The surface that the binder covered on its target, a secreted protein from Streptomyces leeuwenhoekii, ran from an alanine-rich loop across several neighboring strands. It mixed acidic and basic side chains with nonpolar ones, including valines, cysteines and a phenylalanine.

Target sequence: MKTRKIGAALTVALAALAYAGAPAAADGHVQRFDGSARVTFYSTGEKLKVCDGRKDGHSAVGRLYRSDTGKTYSVWRRAGVGCSTFNYSMPEGTDVKYRACLGNWNNKTYWGCSVRVDDEA

The binder was a 121-residue nanobody (VHH) that initially had no reliable pose on the target.

Starting sequence: QVQLQESGGGLVQAGGSLRLSCAASGRTSSINFMGWYRQAPGKERELVATINRGGVIMYADSVRGRFTIARDNAKNTVYLQMNSLNPEDTAVYYCNALVPLSPNGYPYDYWGQGTQVTVSS

Structure prediction before any mutation:
Amino acid sequence: MKTRKIGAALTVALAALAYAGAPAAADGHVQRFDGSARVTFYSTGEKLKVCDGRKDGHSAVGRLYRSDTGKTYSVWRRAGVGCSTFNYSMPEGTDVKYRACLGNWNNKTYWGCSVRVDDEA
Amino acid sequence: QVQLQESGGGLVQAGGSLRLSCAASGRTSSINFMGWYRQAPGKERELVATINRGGVIMYADSVRGRFTIARDNAKNTVYLQMNSLNPEDTAVYYCNALVPLSPNGYPYDYWGQGTQVTVSS
Repeated sequence: MKTRKIGAALTVALAALAYAGAPAAADGHVQRFDGSARVTFYSTGEKLKVCDGRKDGHSAVGRLYRSDTGKTYSVWRRAGVGCSTFNYSMPEGTDVKYRACLGNWNNKTYWGCSVRVDDEA
Repeated sequence: QVQLQESGGGLVQAGGSLRLSCAASGRTSSINFMGWYRQAPGKERELVATINRGGVIMYADSVRGRFTIARDNAKNTVYLQMNSLNPEDTAVYYCNALVPLSPNGYPYDYWGQGTQVTVSS
């Protein structure tokens, strides 16, 4: 039986290895070219910020796909020029896809969307 | 105040390469994202690539695998290496810097003047 080796080997402290880069948020940003709608994703805390940059009677809409639900959600900034930030709870490593669009809250339509960005929670 | 100076555009034959540079000056400590957008004639400006201060990179699908973005935080400079160029890459390329990017802050951005990239067959 290996009686001699037991105590010391664990001092290697391999469990103390901190993963580099884990907290460096995988933040992403996409917008319409004129800034009329902007979407920022913050991977730390899984937040989505939707900003409306123009007083043109339209809303800004984030379109957010989440792989953990398989669904795309409309995330609205309704309160005029400015930003609204929405907190989500999703599993770490969830694939997300998002884009910034103009929209009409009264009939829940959207159009004029930016390119789509792929990211990870 | 942030100023952006682009360089490296020009005429290149299909299959060729170009390297764009964008140096930021002024109040650069608040910049989180830097990146490149492009605008072809008759089209809206679209995202090409972004990189945040922590080195997190996003690419448009149309350039993934051919373009590489890199950032030198000490020089406040972002680079775009463009390989395997084709005529569809012909556009004015614009440098972008985005500040402030906190969940509670309204983001705003600065743009360069643009540099023409023309890819001939």

All structures here were generated by a model, and the effects on binding were predicted from them rather than measured. Each variant was made from the best design so far, called the reference, and compared with it. Residues are numbered sequentially along each chain, not by an antibody scheme.

## Variant 1: G105D

The CDR3 replacement G105D was predicted to outperform the starting design. The binder now took a defined pose, with a backbone hydrogen bond between its D105 and target K49. Giving up a flexible glycine may have steadied the loop, and an acid plausibly suited the neighborhood of a lysine. G105D was carried forward.

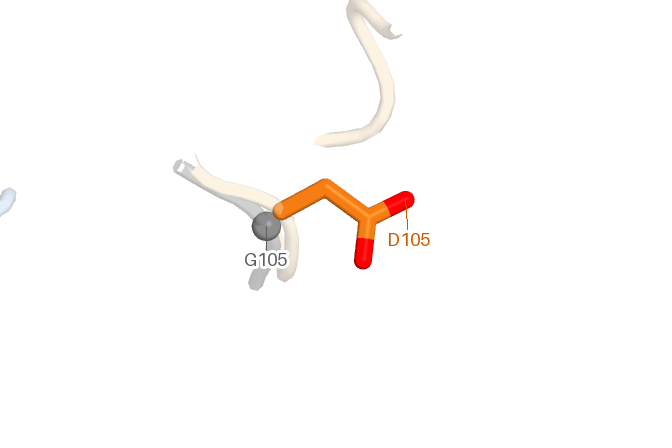
G105D, with no target residue near enough to draw; close-ups show the old side chain in gray, the new one in orange and target residues in blue. Throughout, dashed lines are the polar contacts of just the one model drawn; a bond that most other predictions lack is treated as absent in the text.

## Variant 2: Y106A

Y106A, also in CDR3, was modelled as a strongly affinity-reducing change and was dropped. The tyrosine had rested against target C51, G82 and C83, whereas the alanine variant could not be placed reliably. A methyl group was probably too small to cover that largely nonpolar patch.

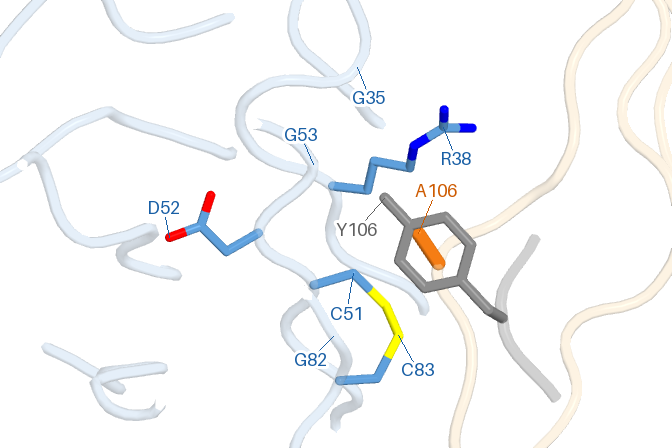
Y106A overlaid on the earlier pose, near target R38, C51, G82 and C83.

## Variant 3: P107F

With P107F in CDR3, the binder was expected to bind much less strongly, and the reference stayed. The proline had packed against target R38 and C51, and no dependable pose emerged with phenylalanine. In this background, the loop may have needed proline's rigidity or lacked room for a larger ring.

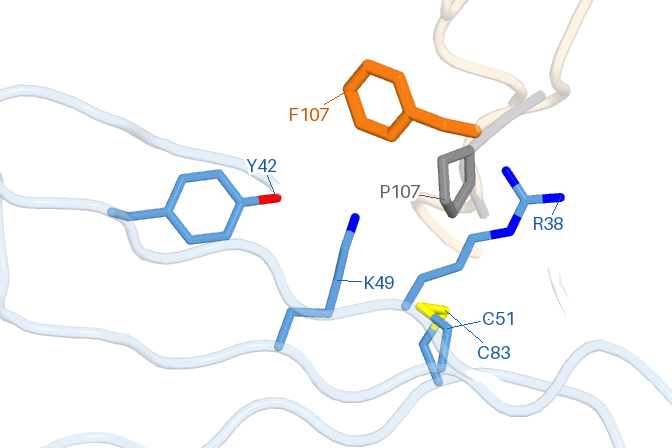
P107F overlaid on the earlier pose, near target R38, Y42, K49, C51 and C83.

## Variant 4: P103W

Predicted binding moved downward after the CDR3 replacement P103W, which was not kept. The proline had lain against target Y42 and made a backbone hydrogen bond to target T85. With tryptophan the pose became uncertain, perhaps because added bulk and a freer backbone disturbed the turn that presented those contacts.

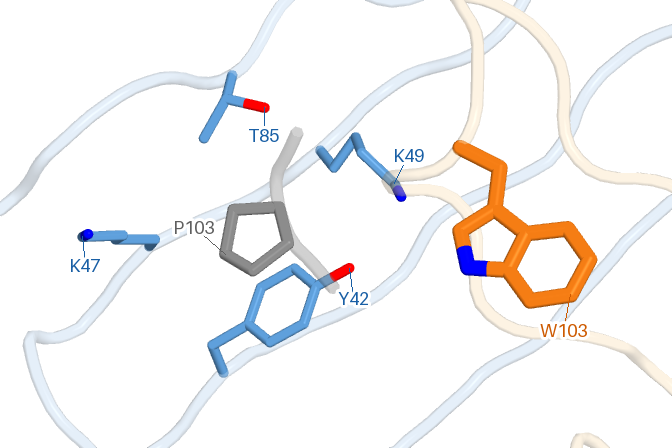
P103W overlaid on the earlier pose, near target Y42, K47, K49 and T85.

## Variant 5: N52E

The CDR2 variant N52E had far lower computed affinity than the reference and was set aside. The asparagine had only grazed target D27, yet the glutamate variant found no convincing pose. Losing so small a contact explains little, but a longer, negative side chain may have been repelled by that aspartate.

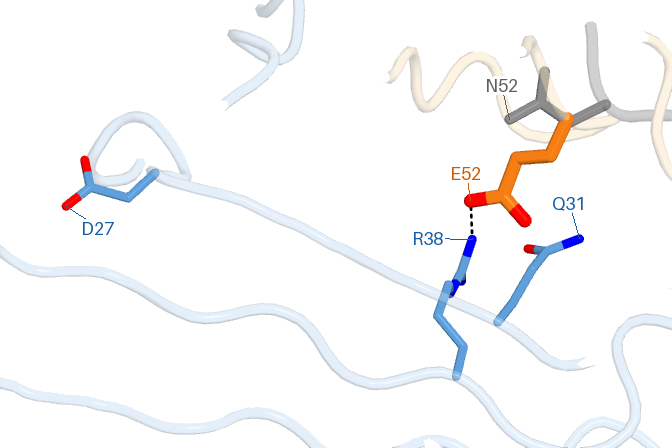
N52E with target D27, Q31 and R38.

## Variant 6: S102D

S102D, in CDR3, underperformed the reference in the prediction, so serine was retained. It had made backbone hydrogen bonds to target Y42 and K49, and aspartate left the binder without a settled placement. These contacts do not clearly explain the loss, though a nearby lysine was evidently not enough to make an acid favorable.

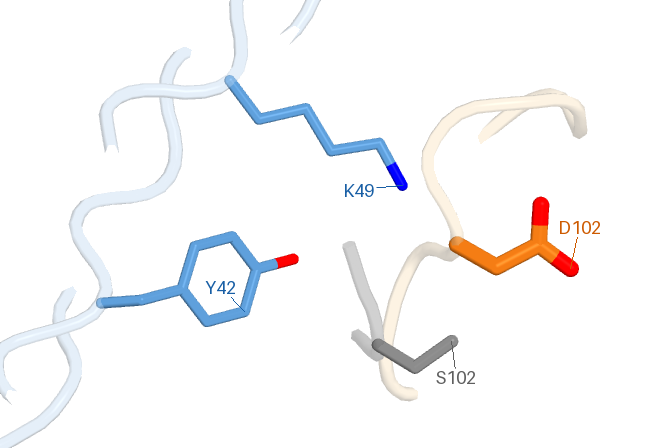
S102D with target Y42 and K49.

## Variant 7: V56K

V56K, in CDR2, was predicted to enhance affinity. Valine had touched only target A26. Lysine packed against target A26 and D27, hydrogen-bonded to the backbone of that alanine and formed a salt bridge with target D119. Its reach and positive charge appeared to suit this acidic part of the surface, and it joined G105D in the reference.

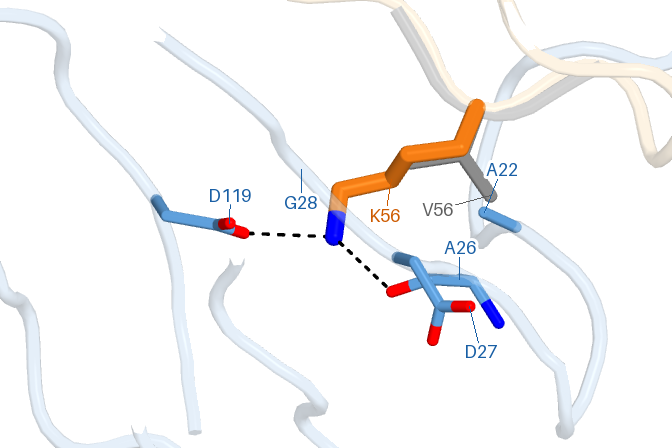
V56K, with the old binder overlaid on the new pose, near target A26, D27 and D119.

## Variant 8: D109L

With D109L in CDR3, the binder was expected to hold the target much more weakly, and the replacement was discarded. The aspartate had formed a hydrogen bond to target Q31 and a salt bridge with target R38. Leucine has a similar branched shape but can make neither interaction, which probably explains why no reliable pose remained.

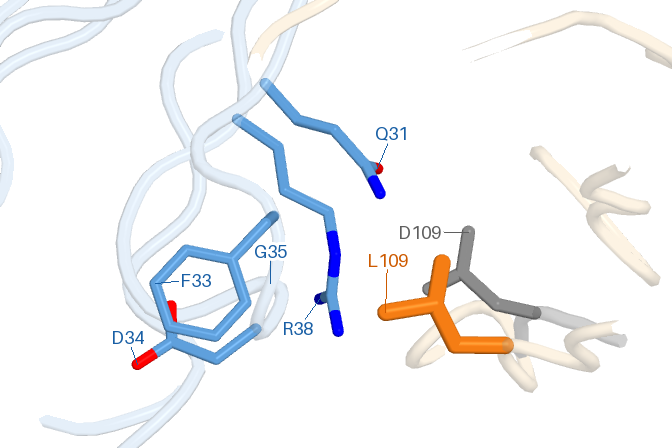
D109L with target Q31, F33 and R38.

## Variant 9: D109Y

Modelled binding fell steeply after D109Y at the same position, leaving the reference unchanged. Aspartate's links to target Q31 and R38 gave way to an uncertain pose. Tyrosine can form hydrogen bonds, but its hydroxyl on a large, neutral ring was apparently no substitute for a compact carboxylate.

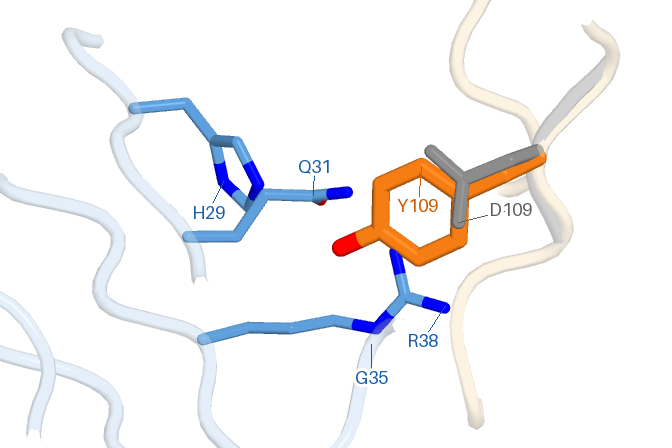
D109Y overlaid on the earlier pose, near target H29, Q31 and R38.

## Variant 10: D109V

The D109V variant had far lower predicted affinity than the reference and was also dropped. Valine offered no polar group to target Q31 or R38, and the binder again lacked a defined placement. Three uncharged side chains of different sizes had now fared alike, suggesting that the missing charge mattered more than bulk.

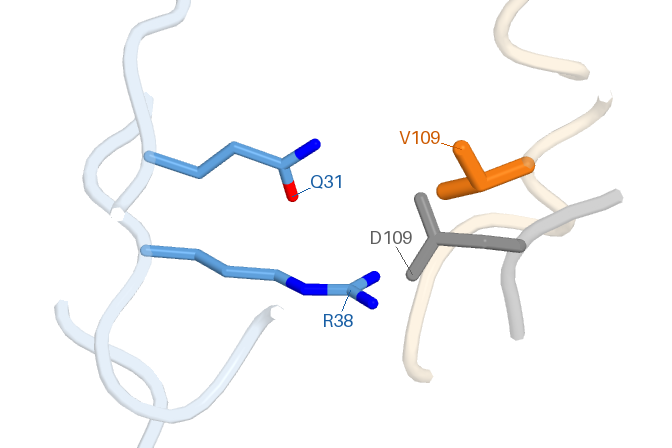
D109V with target Q31 and R38.

## Variant 11: P107F

P107F, now made in the binder carrying both G105D and V56K, was predicted to outperform the reference. In this background the proline had touched only target R38. Phenylalanine kept that packing, reached target H29 and added a backbone hydrogen bond to the arginine. It was carried forward.

The only sequence difference from variant 3, where the same replacement did much worse, was V56K. That lysine may have anchored the binder in a way that let CDR3 accommodate the ring.

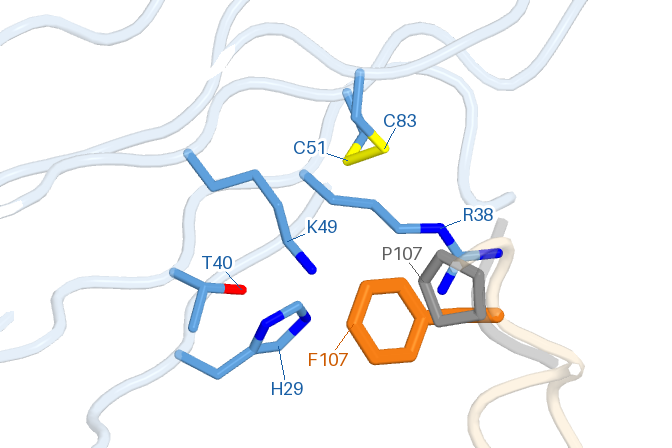
P107F with target H29, R38, C51 and C83.

## Variant 12: M58H

M58H, in CDR2, was computed to reduce affinity sharply and was not adopted. Methionine had lain across target G28, V117 and D119. Histidine kept the last two contacts and added hydrogen bonds to target D119 and the backbone of target D118, but the pose shifted.

Binder E44 lost its salt bridge with target R32, binder R45 came off target F33, and binder K56 lost its hydrogen bond to the backbone of target A26. These losses probably outweighed the local gains.

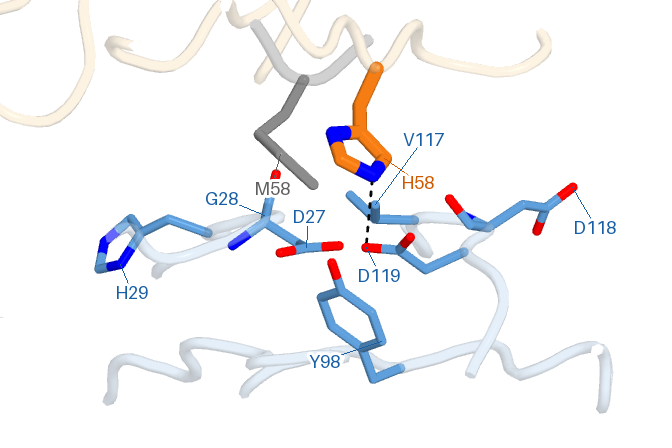
M58H with target G28, Y98, V117, D118 and D119.

## Variant 13: F33G

With F33G in its CDR1, the binder was predicted to bind far less strongly, so the phenylalanine stayed. Its ring had covered target D27, G28 and H29, and without it no trustworthy pose was found. Glycine presumably left a gap over that stretch and may also have loosened the loop.

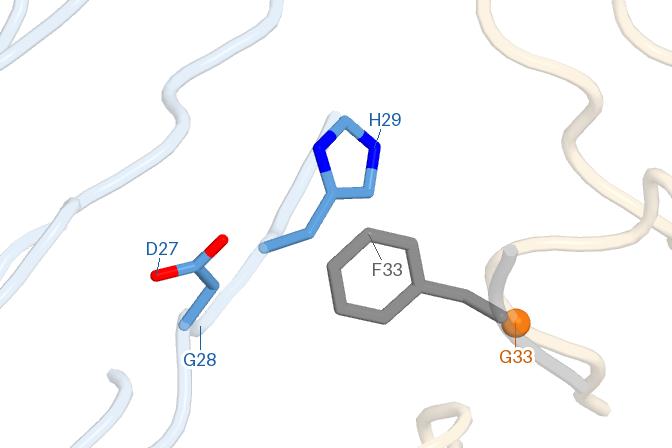
Binder F33G with target D27, G28 and H29.

## Variant 14: P100I

Predicted binding moved upward after P100I in CDR3, and this variant became the reference. Proline had made no consistent contact, whereas isoleucine packed against target P23. The pose shifted too: binder F107 gained contact with target C51 but lost its backbone hydrogen bond to target R38, and binder F33 no longer touched target D27. The benefit may have come from the new nonpolar packing, from a freer backbone, or from both.

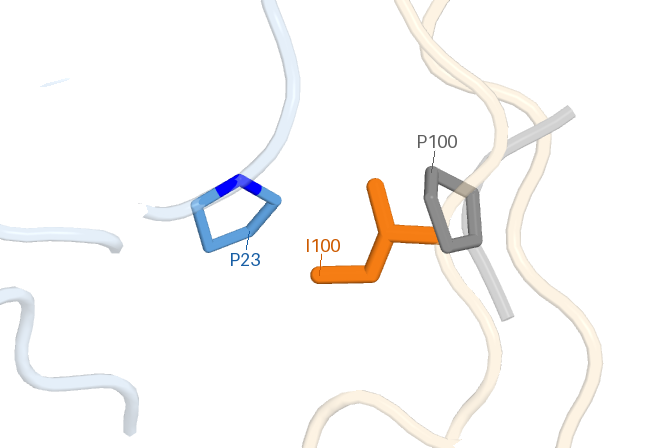
P100I with target P23.

## Variant 15: K56S

The CDR2 variant K56S had lower modelled affinity than the reference, and lysine was kept. Serine made no lasting contact, giving up lysine's interactions with target A26 and D27 and its salt bridge with target D119. Binder N52 also lost a hydrogen bond to the backbone of target A25. Like the original valine, serine probably lacked the length and charge for this site.

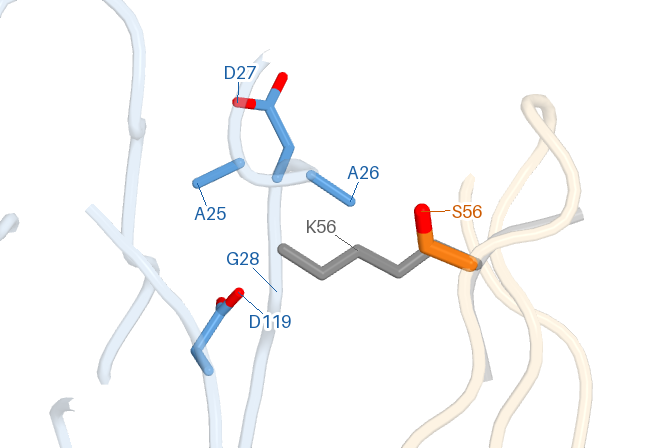
K56S with target A25, A26, D27 and D119.

## The resulting design

The best design was variant 14, which carried V56K, P100I, G105D and P107F. It had a confidently modelled interface and was predicted to bind far better than the start.

Final sequence: QVQLQESGGGLVQAGGSLRLSCAASGRTSSINFMGWYRQAPGKERELVATINRGGKIMYADSVRGRFTIARDNAKNTVYLQMNSLNPEDTAVYYCNALVILSPNDYFYDYWGQGTQVTVSS

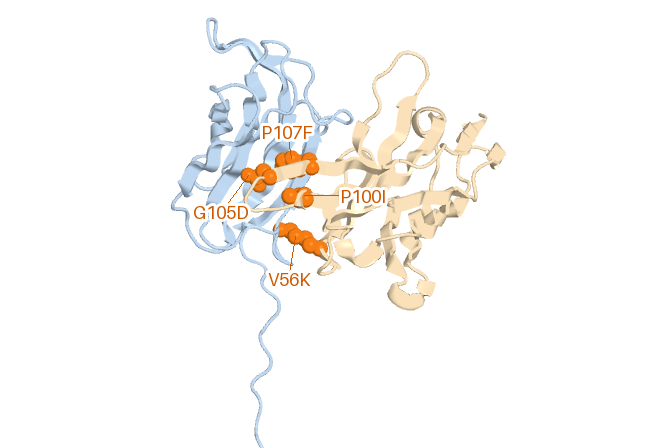
The whole final complex, with the target in pale blue, the binder in pale orange and the side chains that differ from the start as orange spheres.

## What the target wants from a binder

The predictions favored charges with specific partners: binder K56 with target D119, binder D109 with target R38, and binder D105 with target K49, a pair that formed a salt bridge in the final model.

They also favored substantial nonpolar side chains. Binder F33 covered target P23, G28 and H29, with binder I100 also on P23. Binder M58 lay against target G28, Y98, V117 and D119, and binder F107 against target R38, C51 and C83, although that ring helped only once K56 was present. Framework residues added packing around target F33 and V115 and salt bridges to target R32 and D118, but were never varied.

The predictions disfavored acids at binder positions 52 and 102, uncharged residues at 109, short side chains at 56, histidine at 58 and loss of the ring at 33. They also disfavored Y106A and P103W in an early background, though neither position was among the final contacts.